# Substitutions in a nanobody against a RelE/StbE family toxin

The target was a bacterial addiction module toxin of the RelE/StbE family. The site was a mostly helical surface, with some strand and loop residues, where hydrophobic side chains lay among acidic and basic ones.

Target sequence: MFQIVASTKFLKDLKLLKKRSRADFDLLEAFITKLSISGHEGVDKKHRPHKLKGEYSGYWECHVKPDLLLIWNENSEILLLELVRTGTHSDLF

Starting nanobody sequence: QVQLQESGGGLVQPGGSLRLSCAASGFTFSNYNMYWVRQAPGEGREWVSVIRAGNGPTYYADSVKGRFTIARDNVKNTLYLLMDSLKSDDTAVYYCAAIKRNEETYTQTDHWGQGTQVTVSS

In silico complex, binder last:
């Protein structure tokens, strides 16, 4: 099982999400727990998981739902999952 | 102090059924989301099912939907997995896990059992 660390920016993103939609927060919570068990390999293809390139090599992005994104870093050598950002496209861009 | 102990595994033929149990002690069972997770030989862990804290909703991996049923008894501190229509692909060690995450700090506490072997073979 991966250990979770959350960036300060992720925690701010999460507070905003929770205020807007408890339902989206609950979806994200369930998604992150499943991610901590299986890593990216357990993510259903419908969520479009993909690995970012360049200076962010090793970072993952997926669609928890069509307009709810999660960005994380995954280190399977030490079983660490770093939560980087979450929110709508408008929140992140 | 914290214990999760699975039981009910065994050898079964394809199409058969098993009921797994997980006895919990040493923590407040009803406050935790309870999970079944399996691991086949040479593979990573696969999430199977969850029942949310209290008597919350249940969710299943697509690979087991319609065949497996998760339930909890918060009085007996016991988690169950009813497994029907078993296939060879269901062969794995099945683990019970209790997971709680603080929503503000996002720190996670998890407890795991030792697992019970399920073998589906003709």
């Amino acid at each position: 099982m991966f250990q979770i660390v959350a960036s300060t920016k992720f925690l701010k993103d999460l507070k905003l999400l929770k205020k807007r939609s408890r339902a989206d927060f609950d979806l994200l919570e369930a998604f992150i727990t499943k991610l901590s068990i299986s890593g990216h390999e357990g993510v259903d293809k419908k969520h479009r998981p993909h690995k970012l390139k360049g200076e962010y090599s090793g970072y993952w992005e997926c669609h928890v739902k069509p307009d709810l994104l999660l960005i994380w870093n995954e280190n399977s050598e030490i079983l660490l999952l770093e939560l980087v950002r979450t929110g709508t496209h408008s929140d992140l861009f | 102090q914290v214990q999760l102990q699975e039981s009910g595994g065994g050898l079964v033929q394809p199409g058969g059924s098993l009921r797994l149990s997980c006895a919990a002690s040493g923590f407040t069972f009803s406050n935790y989301n309870m999970y079944w997770v399996r691991q086949a030989p040479g593979e990573g862990r696969e999430w199977v099912s969850v029942i949310r804290a209290g008597n919350g909703p249940t969710y299943y991996a697509d690979s087991v939907k319609g065949r497996f049923t998760i339930a909890r008894d918060n009085v007996k501190n016991t988690l169950y997995l009813l497994m029907d229509s078993l296939k060879s692909d269901d062969t794995a060690v099945y683990y019970c896990a209790a997971i709680k995450r603080n929503e503000e700090t996002y720190t996670q506490t998890d407890h795991w059992g030792q697992g019970t072997q399920v073998t589906v073979s003709s």

All structures and effects on binding described here came from computational prediction, and none was tested in a laboratory. Residues were numbered sequentially along each chain, without an antibody numbering scheme.

Each mutant was made from the best design so far and compared with it, beginning with the starting nanobody.

## Y to F at position 35

Changing Y to F at position 35, in CDR1, was predicted to weaken binding. The tyrosine had rested against target T33, whereas the mutant could not be placed confidently on the toxin. Phenylalanine lacks only the hydroxyl, so some polarity on the ring may have mattered. Y35 was retained.

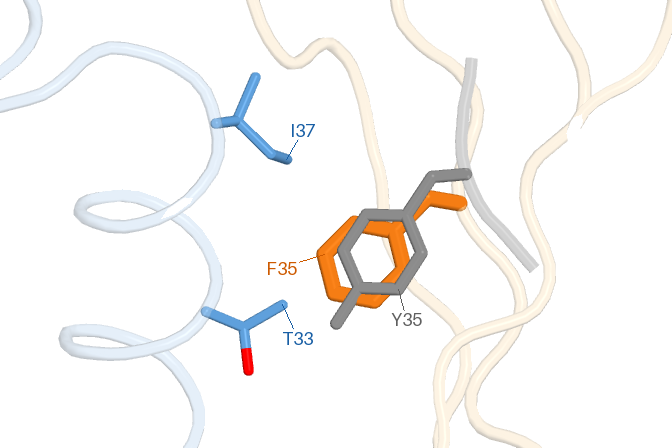
Y to F at binder position 35, with the old side chain in gray, the new one in orange, and target T33 and I37 in blue. Each close-up shows one of several predicted models, with close polar atoms joined by dashes; a bond that most other predictions lack is treated as absent in the text.

## Q to M at position 108

The mutant with Q to M at position 108, in CDR3, was predicted to bind worse. Glutamine had only grazed target M1, F2, I4 and S36, yet methionine left the binding arrangement uncertain. Such light contacts did not explain the loss, and the substitution was dropped.

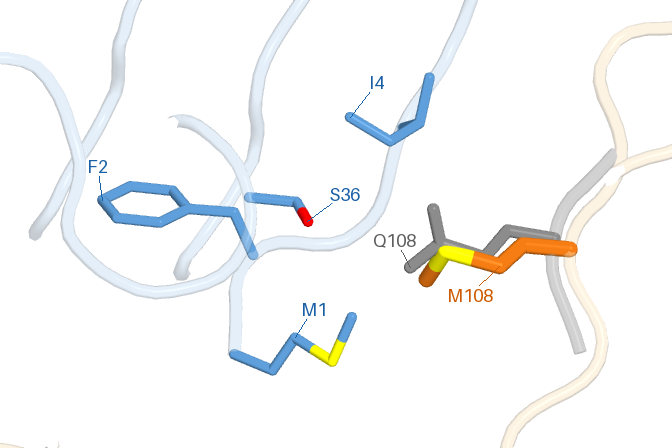
Q to M at binder position 108, shown with target M1, F2, I4 and S36.

## D to L at position 110

Weaker binding was predicted for D to L at position 110, in CDR3. Aspartate had lain against target M1. Leucine might seem a natural partner for methionine, but no reliable complex emerged, perhaps because the carboxylate had helped to hold the loop in shape. D110 stayed.

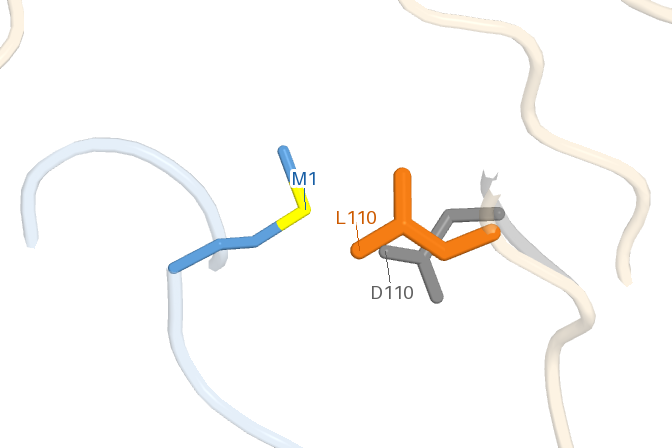
D to L at binder position 110, beside target M1.

## R to A at position 101

Substituting R to A at position 101, in CDR3, was predicted to weaken binding. Arginine had formed a salt bridge with target E29, hydrogen-bonded to the E29 backbone and to T33, and packed against I4 and T33. Alanine has neither the reach nor the polar groups for this, which probably explained why the mutant had no dependable placement. It was discarded.

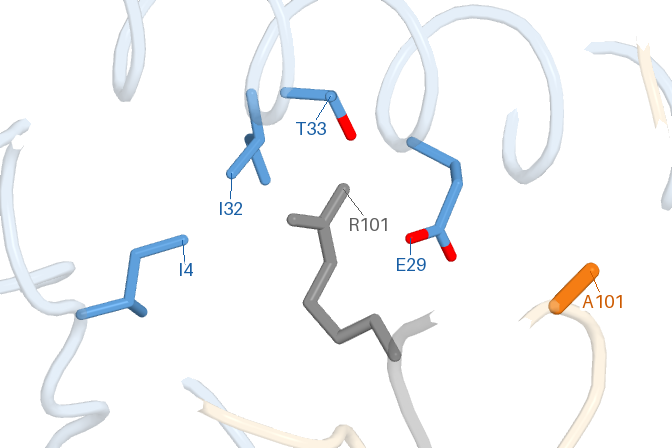
R to A at binder position 101, laid onto the earlier design's pose, with target I4, E29, I32 and T33.

## Y to K at position 35

With Y to K at position 35, the nanobody was predicted to bind worse. The ring that had met target T33 gave way to a flexible, charged chain, and the complex became uncertain. Alongside the phenylalanine result, this suggested that neither a ring nor polarity was sufficient alone. The starting nanobody remained the best design so far.

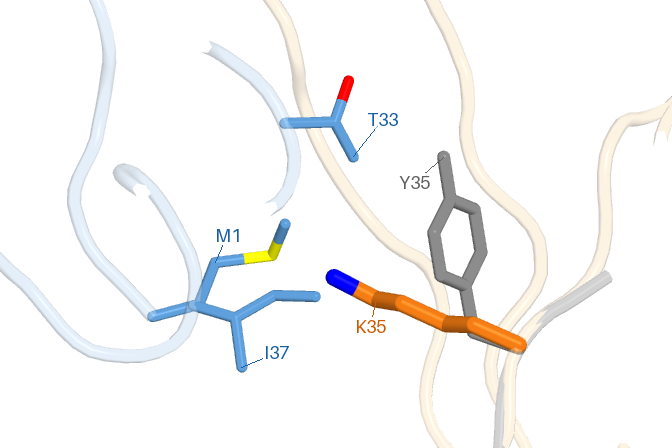
Y to K at binder position 35, overlaid on the earlier design's pose, with target M1, T33 and I37.

## Q to Y at position 108

Q to Y at position 108 was predicted to weaken binding and was not kept. Glutamine had brushed target M1, F2, I4 and S36, while the mutant gave no trustworthy contacts to compare. Both methionine and tyrosine had now fared worse, so this position may have been ill suited to more hydrophobic side chains.

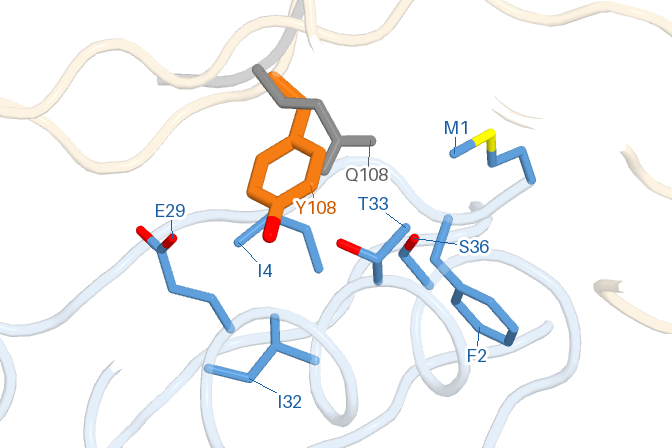
Q to Y at binder position 108, among target residues including M1, F2, I4 and S36.

## R to M at position 52

Changing R to M at position 52, in CDR2, was predicted to strengthen binding. Arginine had hardly reached target D26 despite their opposite charges, whereas methionine packed against both D26 and E29. Elsewhere, binder Y59 gained contact with target L27 and A30, and binder Y106 with target I4. Binder I99 eased away from target M1 and T33, as did binder D110 from M1.

The smaller, neutral side chain may have let CDR2 settle closer to the helix, since even acidic residues offer carbon atoms to pack against. This mutant became the best design so far.

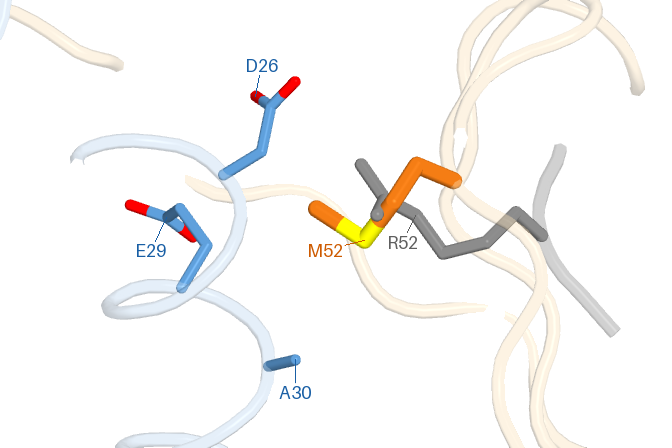
R to M at binder position 52, shown with target D26, E29 and A30.

## G to S at position 54

G to S at position 54, in CDR2, was predicted to leave binding about the same. Neither residue made a lasting contact with the toxin, so the added hydroxyl apparently had no partner there. The M52 design went forward with its glycine.

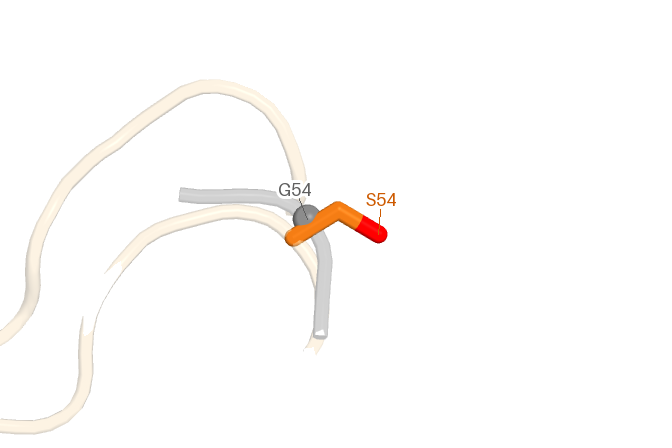
G to S at binder position 54, with no target residue close enough to draw.

## I to V at position 99

The mutant carrying I to V at position 99, in CDR3, was predicted to bind worse. Isoleucine had only skimmed target M1 and T33, while valine packed against T33. Binder R101 also gained contact with target I32, and binder D110 regained target M1. These added contacts did not account for the poorer outcome, and I99 was kept.

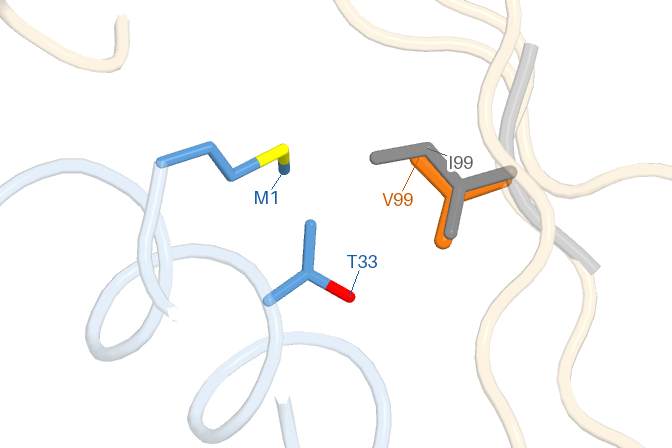
I to V at binder position 99, beside target M1 and T33.

## N to D at position 31

Little change in binding was predicted for N to D at position 31, in CDR1. Neither side chain engaged the toxin consistently, and the new negative charge was probably too remote to matter. The substitution was not carried forward.

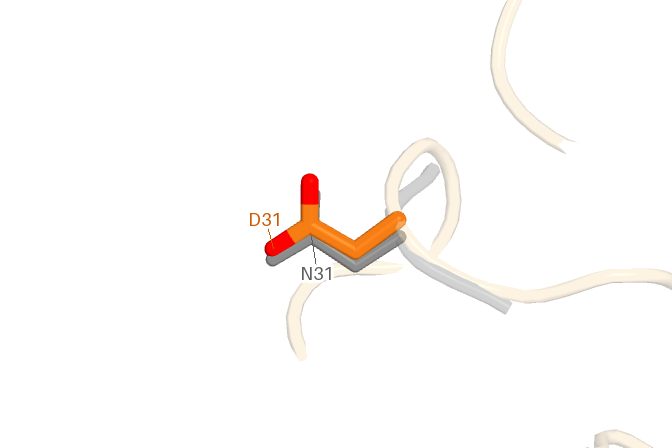
N to D at binder position 31, with no target residue near enough to be shown.

## R to W at position 101

R to W at position 101 was predicted to weaken binding. Arginine had held its salt bridge to target E29 and its hydrogen bonds to the E29 backbone and T33, but the tryptophan mutant found no convincing fit. With small and large replacements both worse, the position seemed to depend on arginine's charge and hydrogen bond donors more than on bulk. R101 stayed.

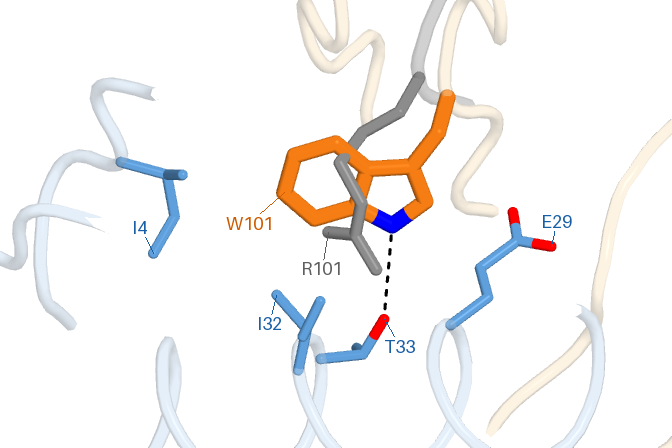
R to W at binder position 101, shown with target I4, E29, I32 and T33.

## E to P at position 103

With E to P at position 103, in CDR3, the nanobody was predicted to bind about as well as before. Glutamate had formed salt bridges with target K18 and R22 and leaned on F25, while proline made no persistent contact. Those salt bridges may have contributed little, or proline's rigidity may have offset their loss. The best design so far kept E103.

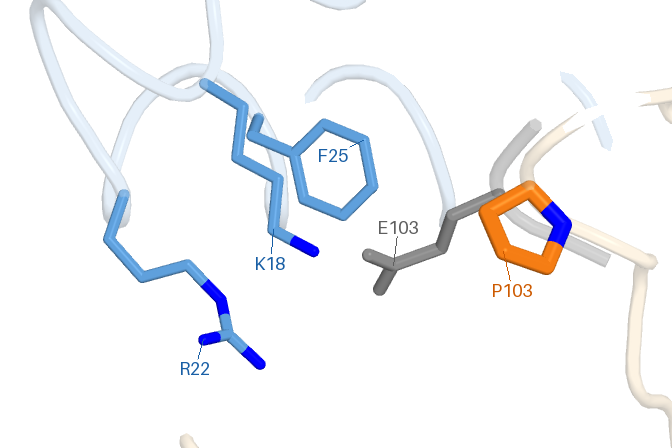
E to P at binder position 103, with target K18, R22 and F25.

## Y to N at position 106

Worse binding was predicted for Y to N at position 106, in CDR3. Tyrosine had nestled among the hydrophobic target residues I4, A6, F10, L14, I32 and L83, while also touching and hydrogen-bonding to E29. The mutant had no well-defined bound arrangement, probably because a short, polar amide could not cover this patch. It was set aside.

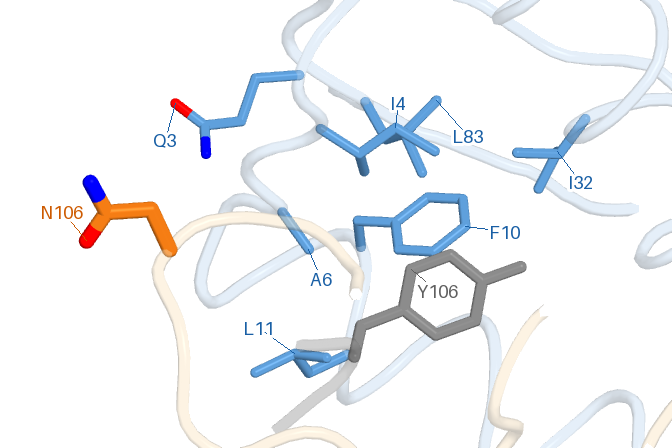
Y to N at binder position 106, laid onto the earlier design's pose, with target residues including I4, A6, F10, I32 and L83.

## E to V at position 103

Substituting E to V at position 103 was predicted to weaken binding. Glutamate had engaged target K18, R22 and F25, and the valine mutant could not be positioned reliably. Lost salt bridges alone could not explain this, because proline had been tolerated without them. The branched valine may instead have disfavored the loop's shape. E103 was retained.

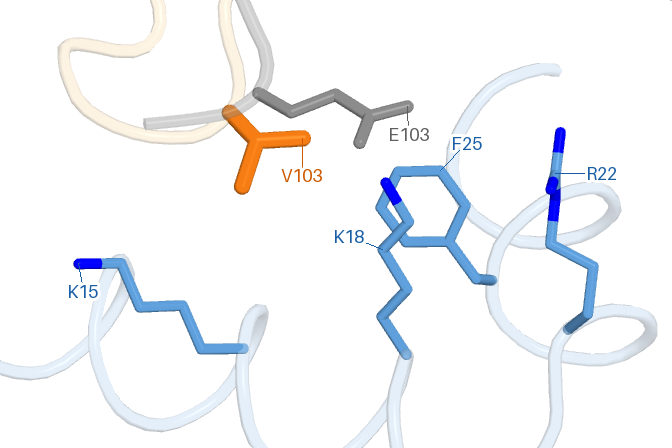
E to V at binder position 103, shown with target K15, K18, R22 and F25.

## Y to H at position 35

The mutant with Y to H at position 35 was predicted to bind far better. In the M52 design, tyrosine had both packed against target T33 and hydrogen-bonded to it, and histidine kept only the packing. Binder P57 gained contact with target D26, while binder E103 lost its salt bridge to target R22.

These changes did not readily explain so large a gain. A smaller ring that remained polar may have fitted better, consistent with the poorer results for phenylalanine and lysine, although those were tried before M52 was present. The nanobody with H35 and M52 became the best design so far.

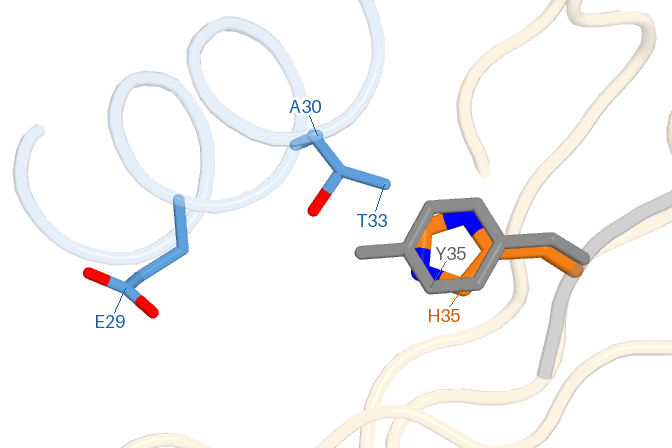
Y to H at binder position 35, beside target E29, A30 and T33.

## D to G at position 110

D to G at position 110 was predicted to weaken binding. Both residues made only glancing contact with target M1, but other CDR3 contacts shifted. Binder Q108 gained packing with target M1 and a hydrogen bond to the F2 backbone, whereas binder E103 lost target K18 and F25, and binder Y106 lost target I4. In CDR2, M52 picked up target E29. As with leucine, the result suggested that aspartate supported the CDR3 conformation, and it stayed.

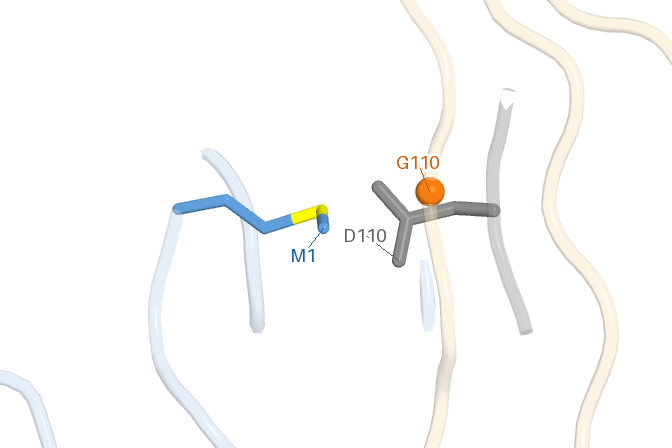
D to G at binder position 110, shown with target M1.

## Y to F at position 106

With Y to F at position 106, the nanobody was predicted to bind worse. Phenylalanine still met target L14, E29, I32 and L83, but lost the hydrogen bond to E29 and the packing with I4, A6 and F10. Gains elsewhere did not compensate: binder N33 hydrogen-bonded to target E29, binder M52 packed against it, and binder E103 recovered its salt bridge to target R22. The hydroxyl may have held the ring in place across the hydrophobic patch. Y106 was kept.

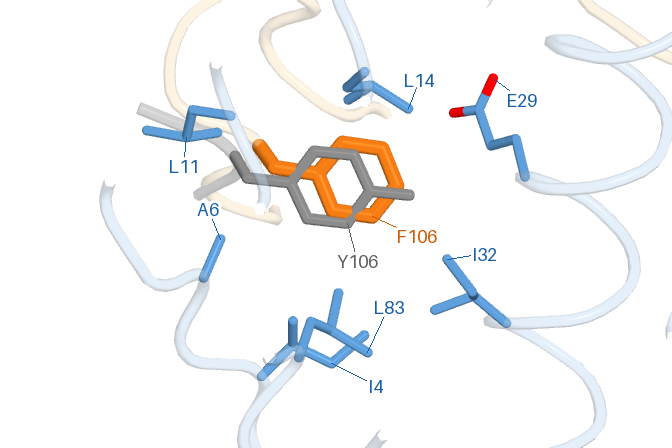
Y to F at binder position 106, among target residues including I4, L14, E29, I32 and L83.

## The final design

The best design overall combined R to M at position 52 with Y to H at position 35. It was predicted to bind far better than the starting nanobody, and its interface was modelled with confidence.

Final nanobody sequence: QVQLQESGGGLVQPGGSLRLSCAASGFTFSNYNMHWVRQAPGEGREWVSVIMAGNGPTYYADSVKGRFTIARDNVKNTLYLLMDSLKSDDTAVYYCAAIKRNEETYTQTDHWGQGTQVTVSS

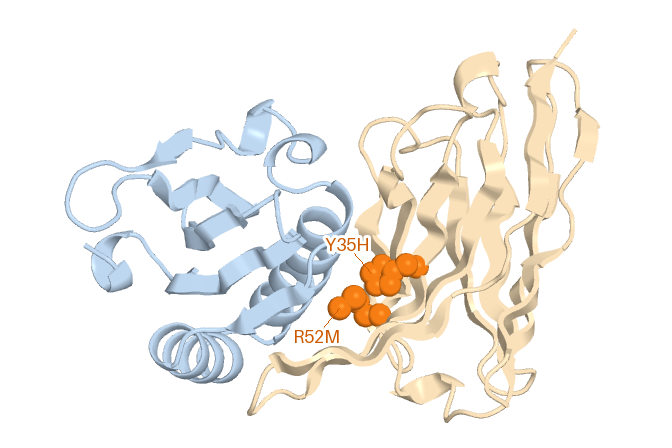
The whole final complex, with the target in pale blue, the binder in pale orange, and the substituted side chains H35 and M52 as orange spheres.

## What the predictions favored

In CDR3, the predictions favored arginine at position 101, offering charge and hydrogen bonds to target E29 and T33, and tyrosine at 106, covering the hydrophobic patch while hydrogen-bonding to E29. They preferred a compact, polar histidine ring at 35 against target T33 and a neutral methionine at 52 against target D26. Binder P57 also met D26, and Y59 extended that contact to target L27 and A30.

The framework supplied further contacts that no mutant probed. Binder V37 and W47 lay against target I37, W112 met target M1, R45 made a backbone hydrogen bond to target S38, and D62 paired with target K46.

Binder Q108, D110 and I99 were best left alone despite their light contacts, and position 103 accepted glutamate or proline but not valine. The substitutions at 31 and 54, away from the toxin, offered no predicted gain. The predictions argued against replacing R101 or Y106, against phenylalanine or lysine at 35, against more hydrophobic side chains at 108 or 110, and against glycine at 110.